Minibinder mutants against a Serratia nuclear transport factor 2 family protein

The target is a nuclear transport factor 2 family protein from Serratia.

Target sequence: MVLNDNSYHQGKSDTAWETAFEAQSEEAFSVCLAENVVLEAAAITKPIQGRKNVEITMATASKLYSSLAFTSRDMLKNKIVLQWRAVIKNQINLAGVTILTTRDDGLIEKIGIYHSPLNALLEFSKEMGYRTKDALGENYFHRD

Starting binder: MSILERRLEVLQRMAAEETDPQTRPVILGGIGKVQEAIELVASGRLSPEEIREIRRETARAAVLVILDARRRAQQ

The two are predicted to dock like this:
């Protein structure tokens, strides 16, 4: 079996998660997630549980960034640690760390997302709450 | 359900709902590639490391198909 180009032979890292941010779609995130995935994050007041809720949240977040750049990807056993920088509303700089915990079959079962600095985090969280409340059935995010 | 089987399920659902004649073949092509990967893994001829690599690369390829399909729908 040959998948394409040189990726197989060079041992390149899996970038499906990062590419899903480019796709900005529930389907792109959904293909990465275990059915019982749990999302924990600095931006949320309680965990978001389940593949459907998490894919909605991630797709919404991906559309909120004016720009997003992943700056590192490190692997430790069943964890992938991503560092990134972003801009929201074309002018607010944001940065963070995402920790993906994977099952043996490669599906993500836990996501941790930790933003900085505080003012940008609060603005991001407030906007996420407005955008996701109806789809998630309640507000998981910051309110003023 | 494994990552390959999950990706097949999602792509199959997308294909069933897709009506655009330029987009649907892209999704069907992705389905074919995932099916080939599943068969190769099931053949029993690959080492555990080769299986992990195929799962990883097929995962990335599936997300690229979804990205391509979404971009075409926006045109």

All structures and binding outcomes here are computed predictions, and none has been measured.

The first mutant has tyrosine in place of Leu40, leucine in place of Glu53, glutamate in place of Ala59 and asparagine in place of Ile66. It is expected to be a much weaker binder than the start, which remains the baseline. No reliable pose emerges. Ile66, on the binder's third helix, rests against target Glu27, Ala28 and Val31, while the other positions have little or no contact, so losing its hydrophobic side chain is a plausible cause.

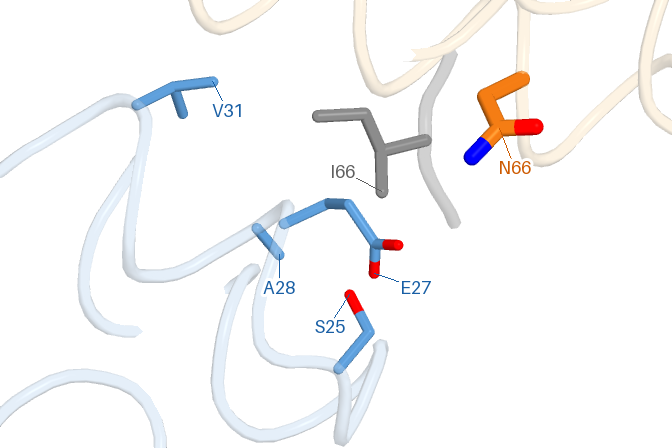
Asparagine in place of Ile66, laid onto the earlier pose near target Glu27, Ala28 and Val31, with the old side chain gray, the new one orange and target residues blue. Throughout, dashed lines are the polar contacts of just the one model drawn; the discussion ignores those that don't recur across predictions.

Next come phenylalanine in place of Arg6, lysine in place of Leu40, tyrosine in place of Arg60 and valine in place of Leu64. Predicted to bind much more strongly, this mutant becomes the baseline. On the first helix, Phe6 gives up hydrogen bonds to target Ser30 but packs against Ser30 and Arg51, removing a positive charge beside that arginine. Tyr60 lies along target Gly11, Lys12, Ser13 and Ala16 and hydrogen-bonds to the Gly11 backbone, where arginine only grazed the surface. Lys40 and Val64 make little or no contact. The pose also shifts, and no single change can take the credit.

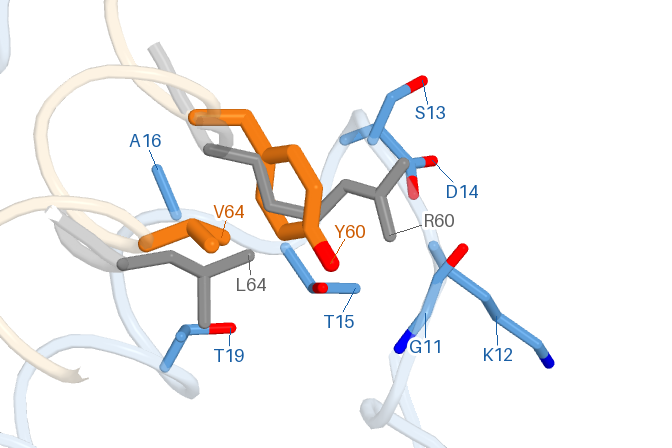
Tyrosine in place of Arg60 and valine in place of Leu64, with target Gly11 through Ala16 and Thr19.

With histidine in place of Arg71, a much weaker binder is expected. Arginine forms a salt bridge with target Glu22, which the shorter, mostly neutral histidine hardly reaches. That charge pair appears important.

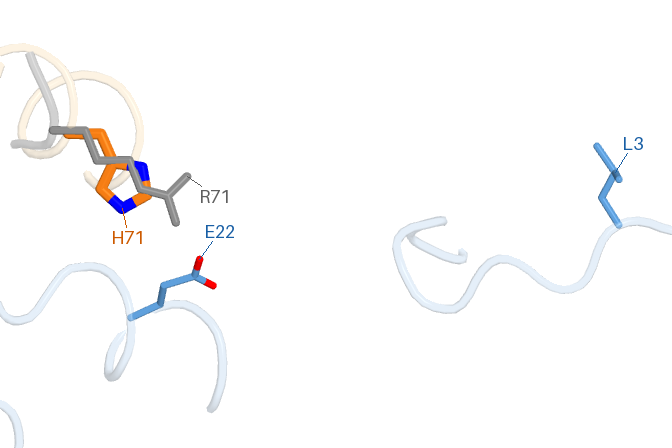
Histidine in place of Arg71, with target Leu3 and Glu22.

Another mutant combines leucine in place of Phe6, isoleucine in place of Ala59, phenylalanine in place of Ile66 and asparagine in place of Arg70. It is expected to bind far more weakly, and its placement is uncertain. The larger residues at 59 and 66 may crowd target Val31, and asparagine may fall short of the target Ala23 backbone, to which Arg70 hydrogen-bonds.

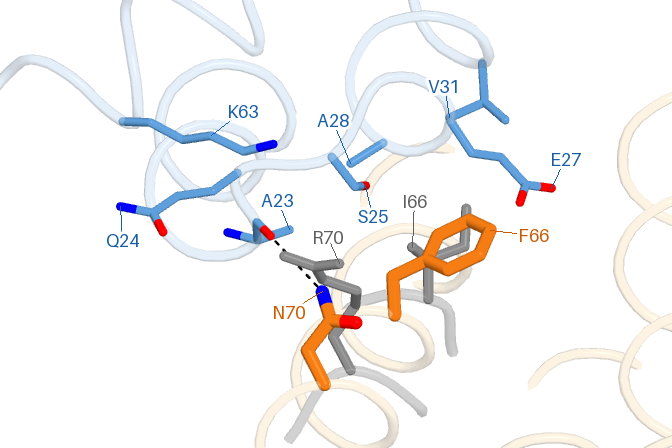
Phenylalanine in place of Ile66 and asparagine in place of Arg70, with target Ala23, Ser25, Ala28 and Val31.

Serine in place of Arg70, on its own, gives a predicted weaker binder. The hydrogen bond to target Ala23 and the packing on Ser25 disappear, as does binder Tyr60's bond to target Gly11. Arginine's reach seems to be worth its unfavorable proximity to target Lys63.

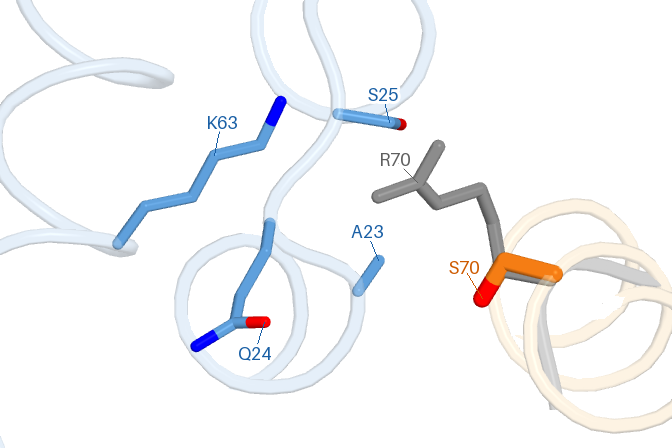
Serine in place of Arg70, with target Ala23, Gln24, Ser25 and Lys63.

Leucine in place of Ile3, together with leucine in place of Phe6, is expected to make a much weaker binder. Leu3 extends from target Leu107 to Asp105 and Gly106, while Leu6 keeps Arg51 and trades Ser30 for Val31 and Leu107. Binder Tyr60, meanwhile, loses its hold on target Gly11, Ser13 and Ala16. The new packing may come at the expense of the fit elsewhere.

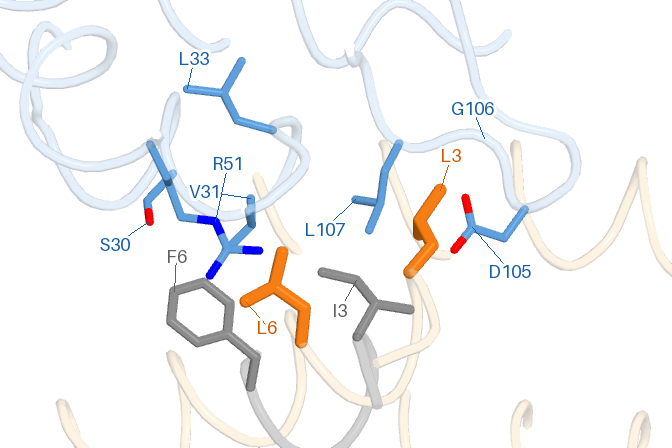
Leucine in place of both Phe6 and Ile3, with target Ser30, Val31, Arg51 and Leu107.

The mutant with glutamine in place of Phe6 is expected to be a far weaker binder. It has no dependable pose. This lone change suggests that the flat aromatic ring suits target Ser30 and Arg51 better than a flexible amide does.

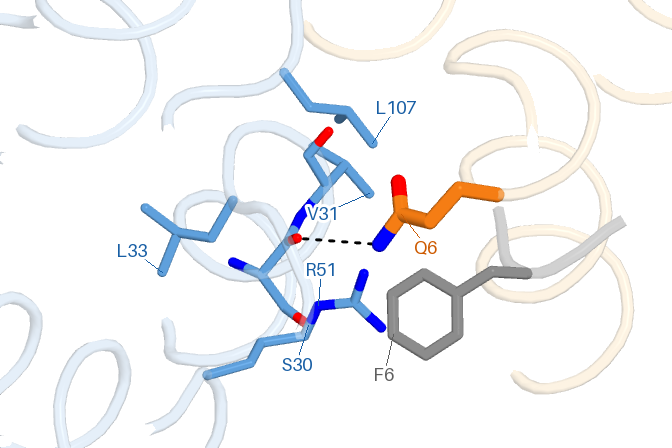
Glutamine in place of Phe6, with target Ser30, Val31 and Arg51.

For tyrosine in place of Arg7 and tyrosine in place of Val63, the prediction is a much weaker binder. The complex cannot be modelled with confidence. Arg7 hydrogen-bonds to the backbone of target Val31, and Val63 fits against target Thr19, Ala20 and Ala28. The rings may break that bond or overfill a spot suited to a small side chain.

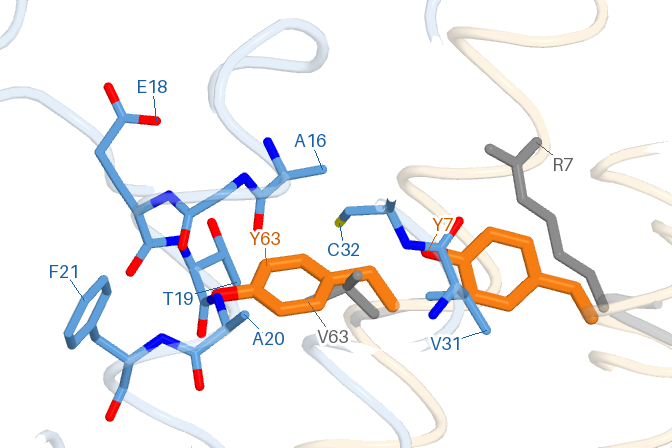
Tyrosine in place of both Val63 and Arg7, laid onto the earlier pose near target Thr19, Ala20 and Val31.

Tryptophan in place of Phe6 is paired with asparagine in place of Ile66. The expected result is a much weaker binder. Both form new hydrogen bonds, Trp6 to the target Ser30 backbone and Asn66 to target Ser25. However, position 66 loses its packing on target Glu27 and Val31, and binder Tyr60 its bond to Gly11. The added polar contacts apparently do not compensate.

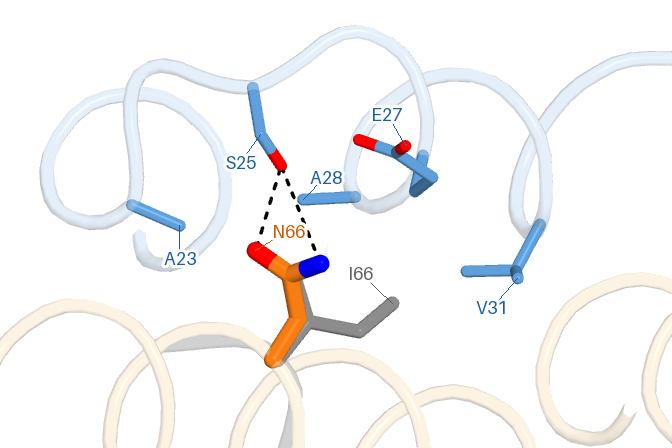
Asparagine in place of Ile66, with target Ser25, Glu27, Ala28 and Val31.

A mutant carrying leucine in place of Phe6, tryptophan in place of Val10, phenylalanine in place of Leu67 and serine in place of Arg70 is expected to bind much more weakly. No clear pose is found. Val10 sits against target Glu27 and Val31, and Leu67 against Glu22 and Ala23. Large rings may not fit there, adding to the cost already seen for Ser70.

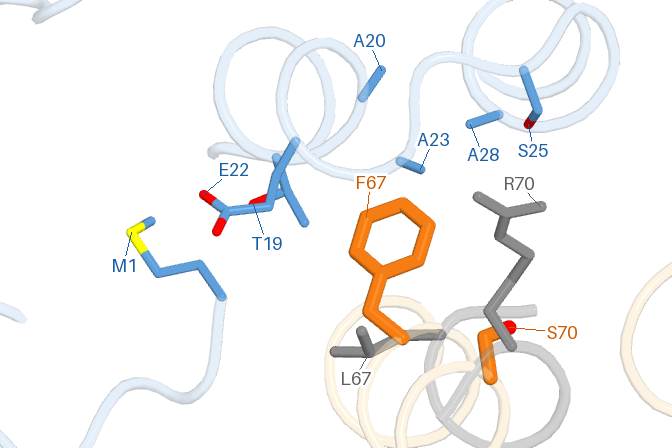
Phenylalanine in place of Leu67 and serine in place of Arg70, with target Thr19, Glu22, Ala23 and Ser25.

With serine in place of Arg7 and leucine in place of Arg70, a far weaker binder is predicted. The binding position is unresolved. These arginines hydrogen-bond to the target backbone at Val31 and Ala23, respectively. Serine is probably too short to do so, and leucine's side chain has no donor.

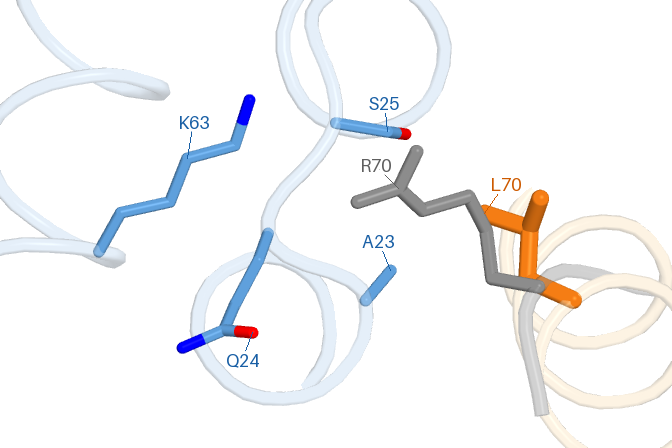
Leucine in place of Arg70, laid onto the earlier pose near target Ala23, Gln24 and Ser25.

Leucine in place of Ile27 is expected to give a much stronger binder, and it joins the baseline. Neither residue, on the binder's second helix, has lasting contact with the target. Elsewhere, binder Arg52 and Arg56 now pack on target Asp105, and Arg56 hydrogen-bonds to the Asp104 backbone, although Tyr60's bond to Gly11 is lost. Repacking within the binder may present its third helix better to this acidic loop.

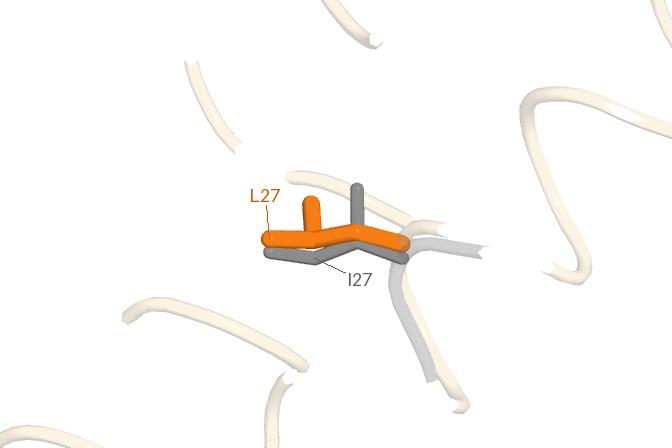
Leucine in place of Ile27, with no target residue close enough to draw.

The next mutant has asparagine in place of Ile3, lysine in place of Arg56, valine in place of Ile66 and methionine in place of Arg70. It is expected to be a much weaker binder, with no trustworthy pose. The changes could reduce packing on target Leu107 and Val31 and disrupt backbone hydrogen bonds to Asp104, Ala23 and Gln24, but their effects cannot be separated.

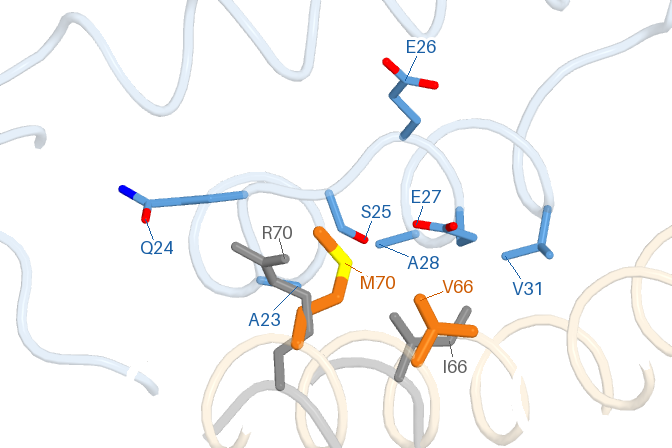
Methionine in place of Arg70 and valine in place of Ile66, laid onto the earlier pose near target Ala23 through Ala28 and Val31.

Leucine in place of Phe6, tyrosine in place of Val10, threonine in place of Arg55 and lysine in place of Arg71 together yield a far weaker predicted binder. Its orientation is in doubt. A ring at position 10 may crowd target Glu27 and Val31, and threonine cannot keep Arg55's salt bridge to target Asp105. Whether lysine alone could still pair with target Glu22 is untested.

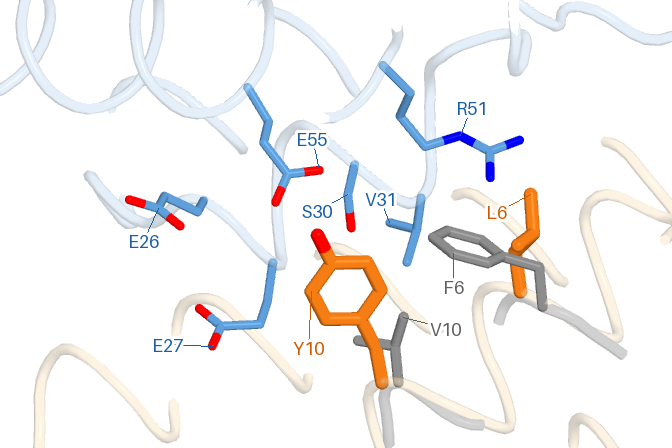
Tyrosine in place of Val10 and leucine in place of Phe6, laid onto the earlier pose near target Glu27, Ser30, Val31 and Arg51.

With glycine in place of Met14 and glutamate in place of Arg55, the mutant is expected to be a weaker binder. Glycine loses methionine's packing on target Glu27 and may loosen the first helix. Glu55 still touches target Asp105, but like charges replace the salt bridge. Either change could be responsible.

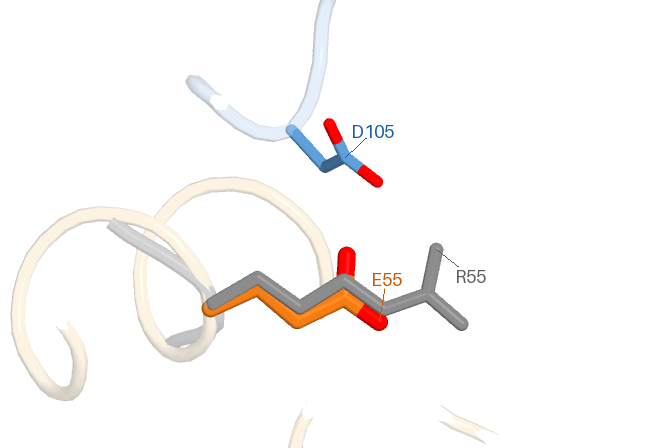
Glutamate in place of Arg55, with target Asp105.

Lysine in place of Arg55 comes with isoleucine in place of Ala61. This pair is expected to make a stronger binder and is carried into the baseline. Lys55 packs on target Asp105 without the salt bridge, and it no longer lies near the like charge of target Arg103. Position 61 stays out of contact. Reduced repulsion or better packing inside the binder may explain the gain.

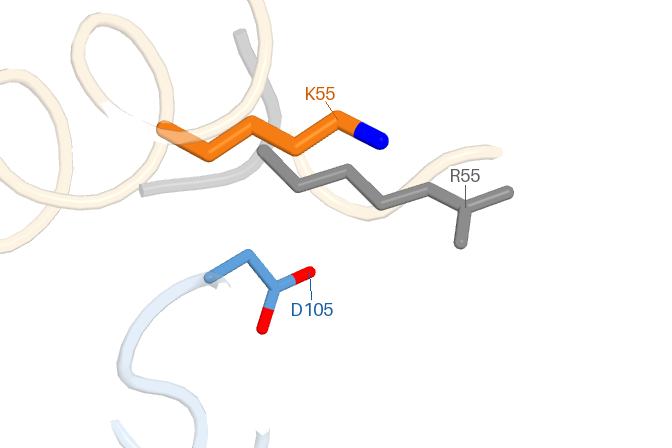
Lysine in place of Arg55, with target Asp105.

Leucine in place of Tyr60 leaves predicted binding about the same, so the baseline keeps tyrosine. Leucine retains contact with target Ser13 and Ala16 and exchanges Thr15 for Lys12. Nonpolar bulk seems sufficient here, without a ring or hydroxyl.

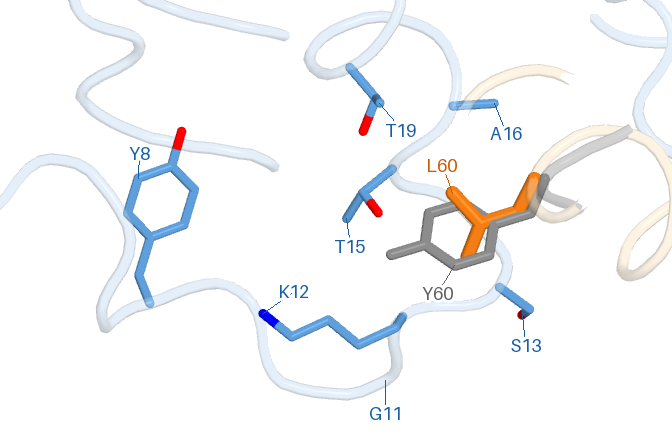
Leucine in place of Tyr60, with target Lys12, Ser13, Thr15 and Ala16.

A much weaker binder is expected from leucine in place of Phe6 with methionine in place of Ala37. Leu6 keeps target Arg51 but loses Ser30, and binder Arg52 loses a salt bridge to target Asp104. Position 37 has no steady contact either way. Every mutant with Leu6 fares poorly, which points toward that change, though it never appears alone.

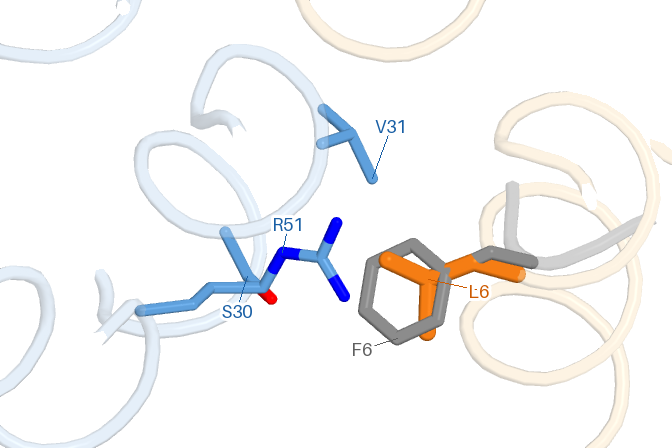
Leucine in place of Phe6, with target Ser30, Val31 and Arg51.

The best design carries the new residues Phe6, Leu27, Lys40, Lys55, Tyr60, Ile61 and Val64. It has a confidently modelled interface and is expected to be a much stronger binder than the start.

Final binder: MSILEFRLEVLQRMAAEETDPQTRPVLLGGIGKVQEAIEKVASGRLSPEEIREIKRETAYIAVVVILDARRRAQQ

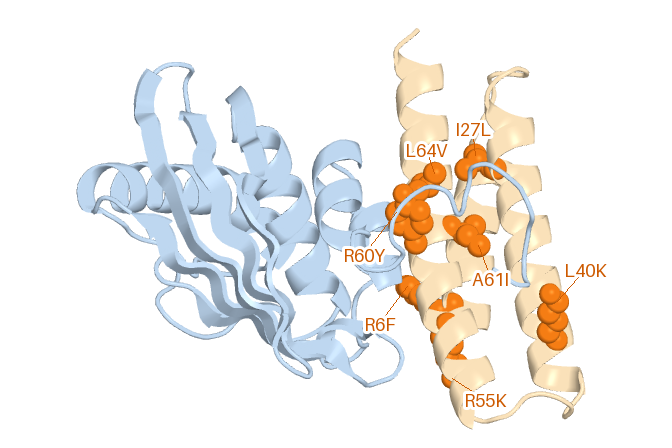
The final complex, with the target pale blue, the binder pale orange and side chains that differ from the start as orange spheres.

The predictions favor a binder whose first and third helices cover the target surface from Thr19 to Val31 with modest hydrophobic side chains: Val10, Val63, Ile66 and Leu67. Binder Phe6 suits target Ser30 and Arg51, and position 60 accepts tyrosine or leucine beside target Ser13 and Ala16. Around this patch, they favor binder Arg7 and Arg70 for backbone hydrogen bonds, Arg71 for target Glu22, and Arg52, Lys55 and Arg56 for target Asp104 and Asp105. Leucine at binder position 27 helps without touching the target.

They disfavor glutamine at binder position 6, serine at 70 and histidine at 71. Leucine at 6, asparagine at 66, glutamate at 55 and aromatic rings at 10, 63, 66 or 67 also look best avoided, though that evidence comes only from combined changes.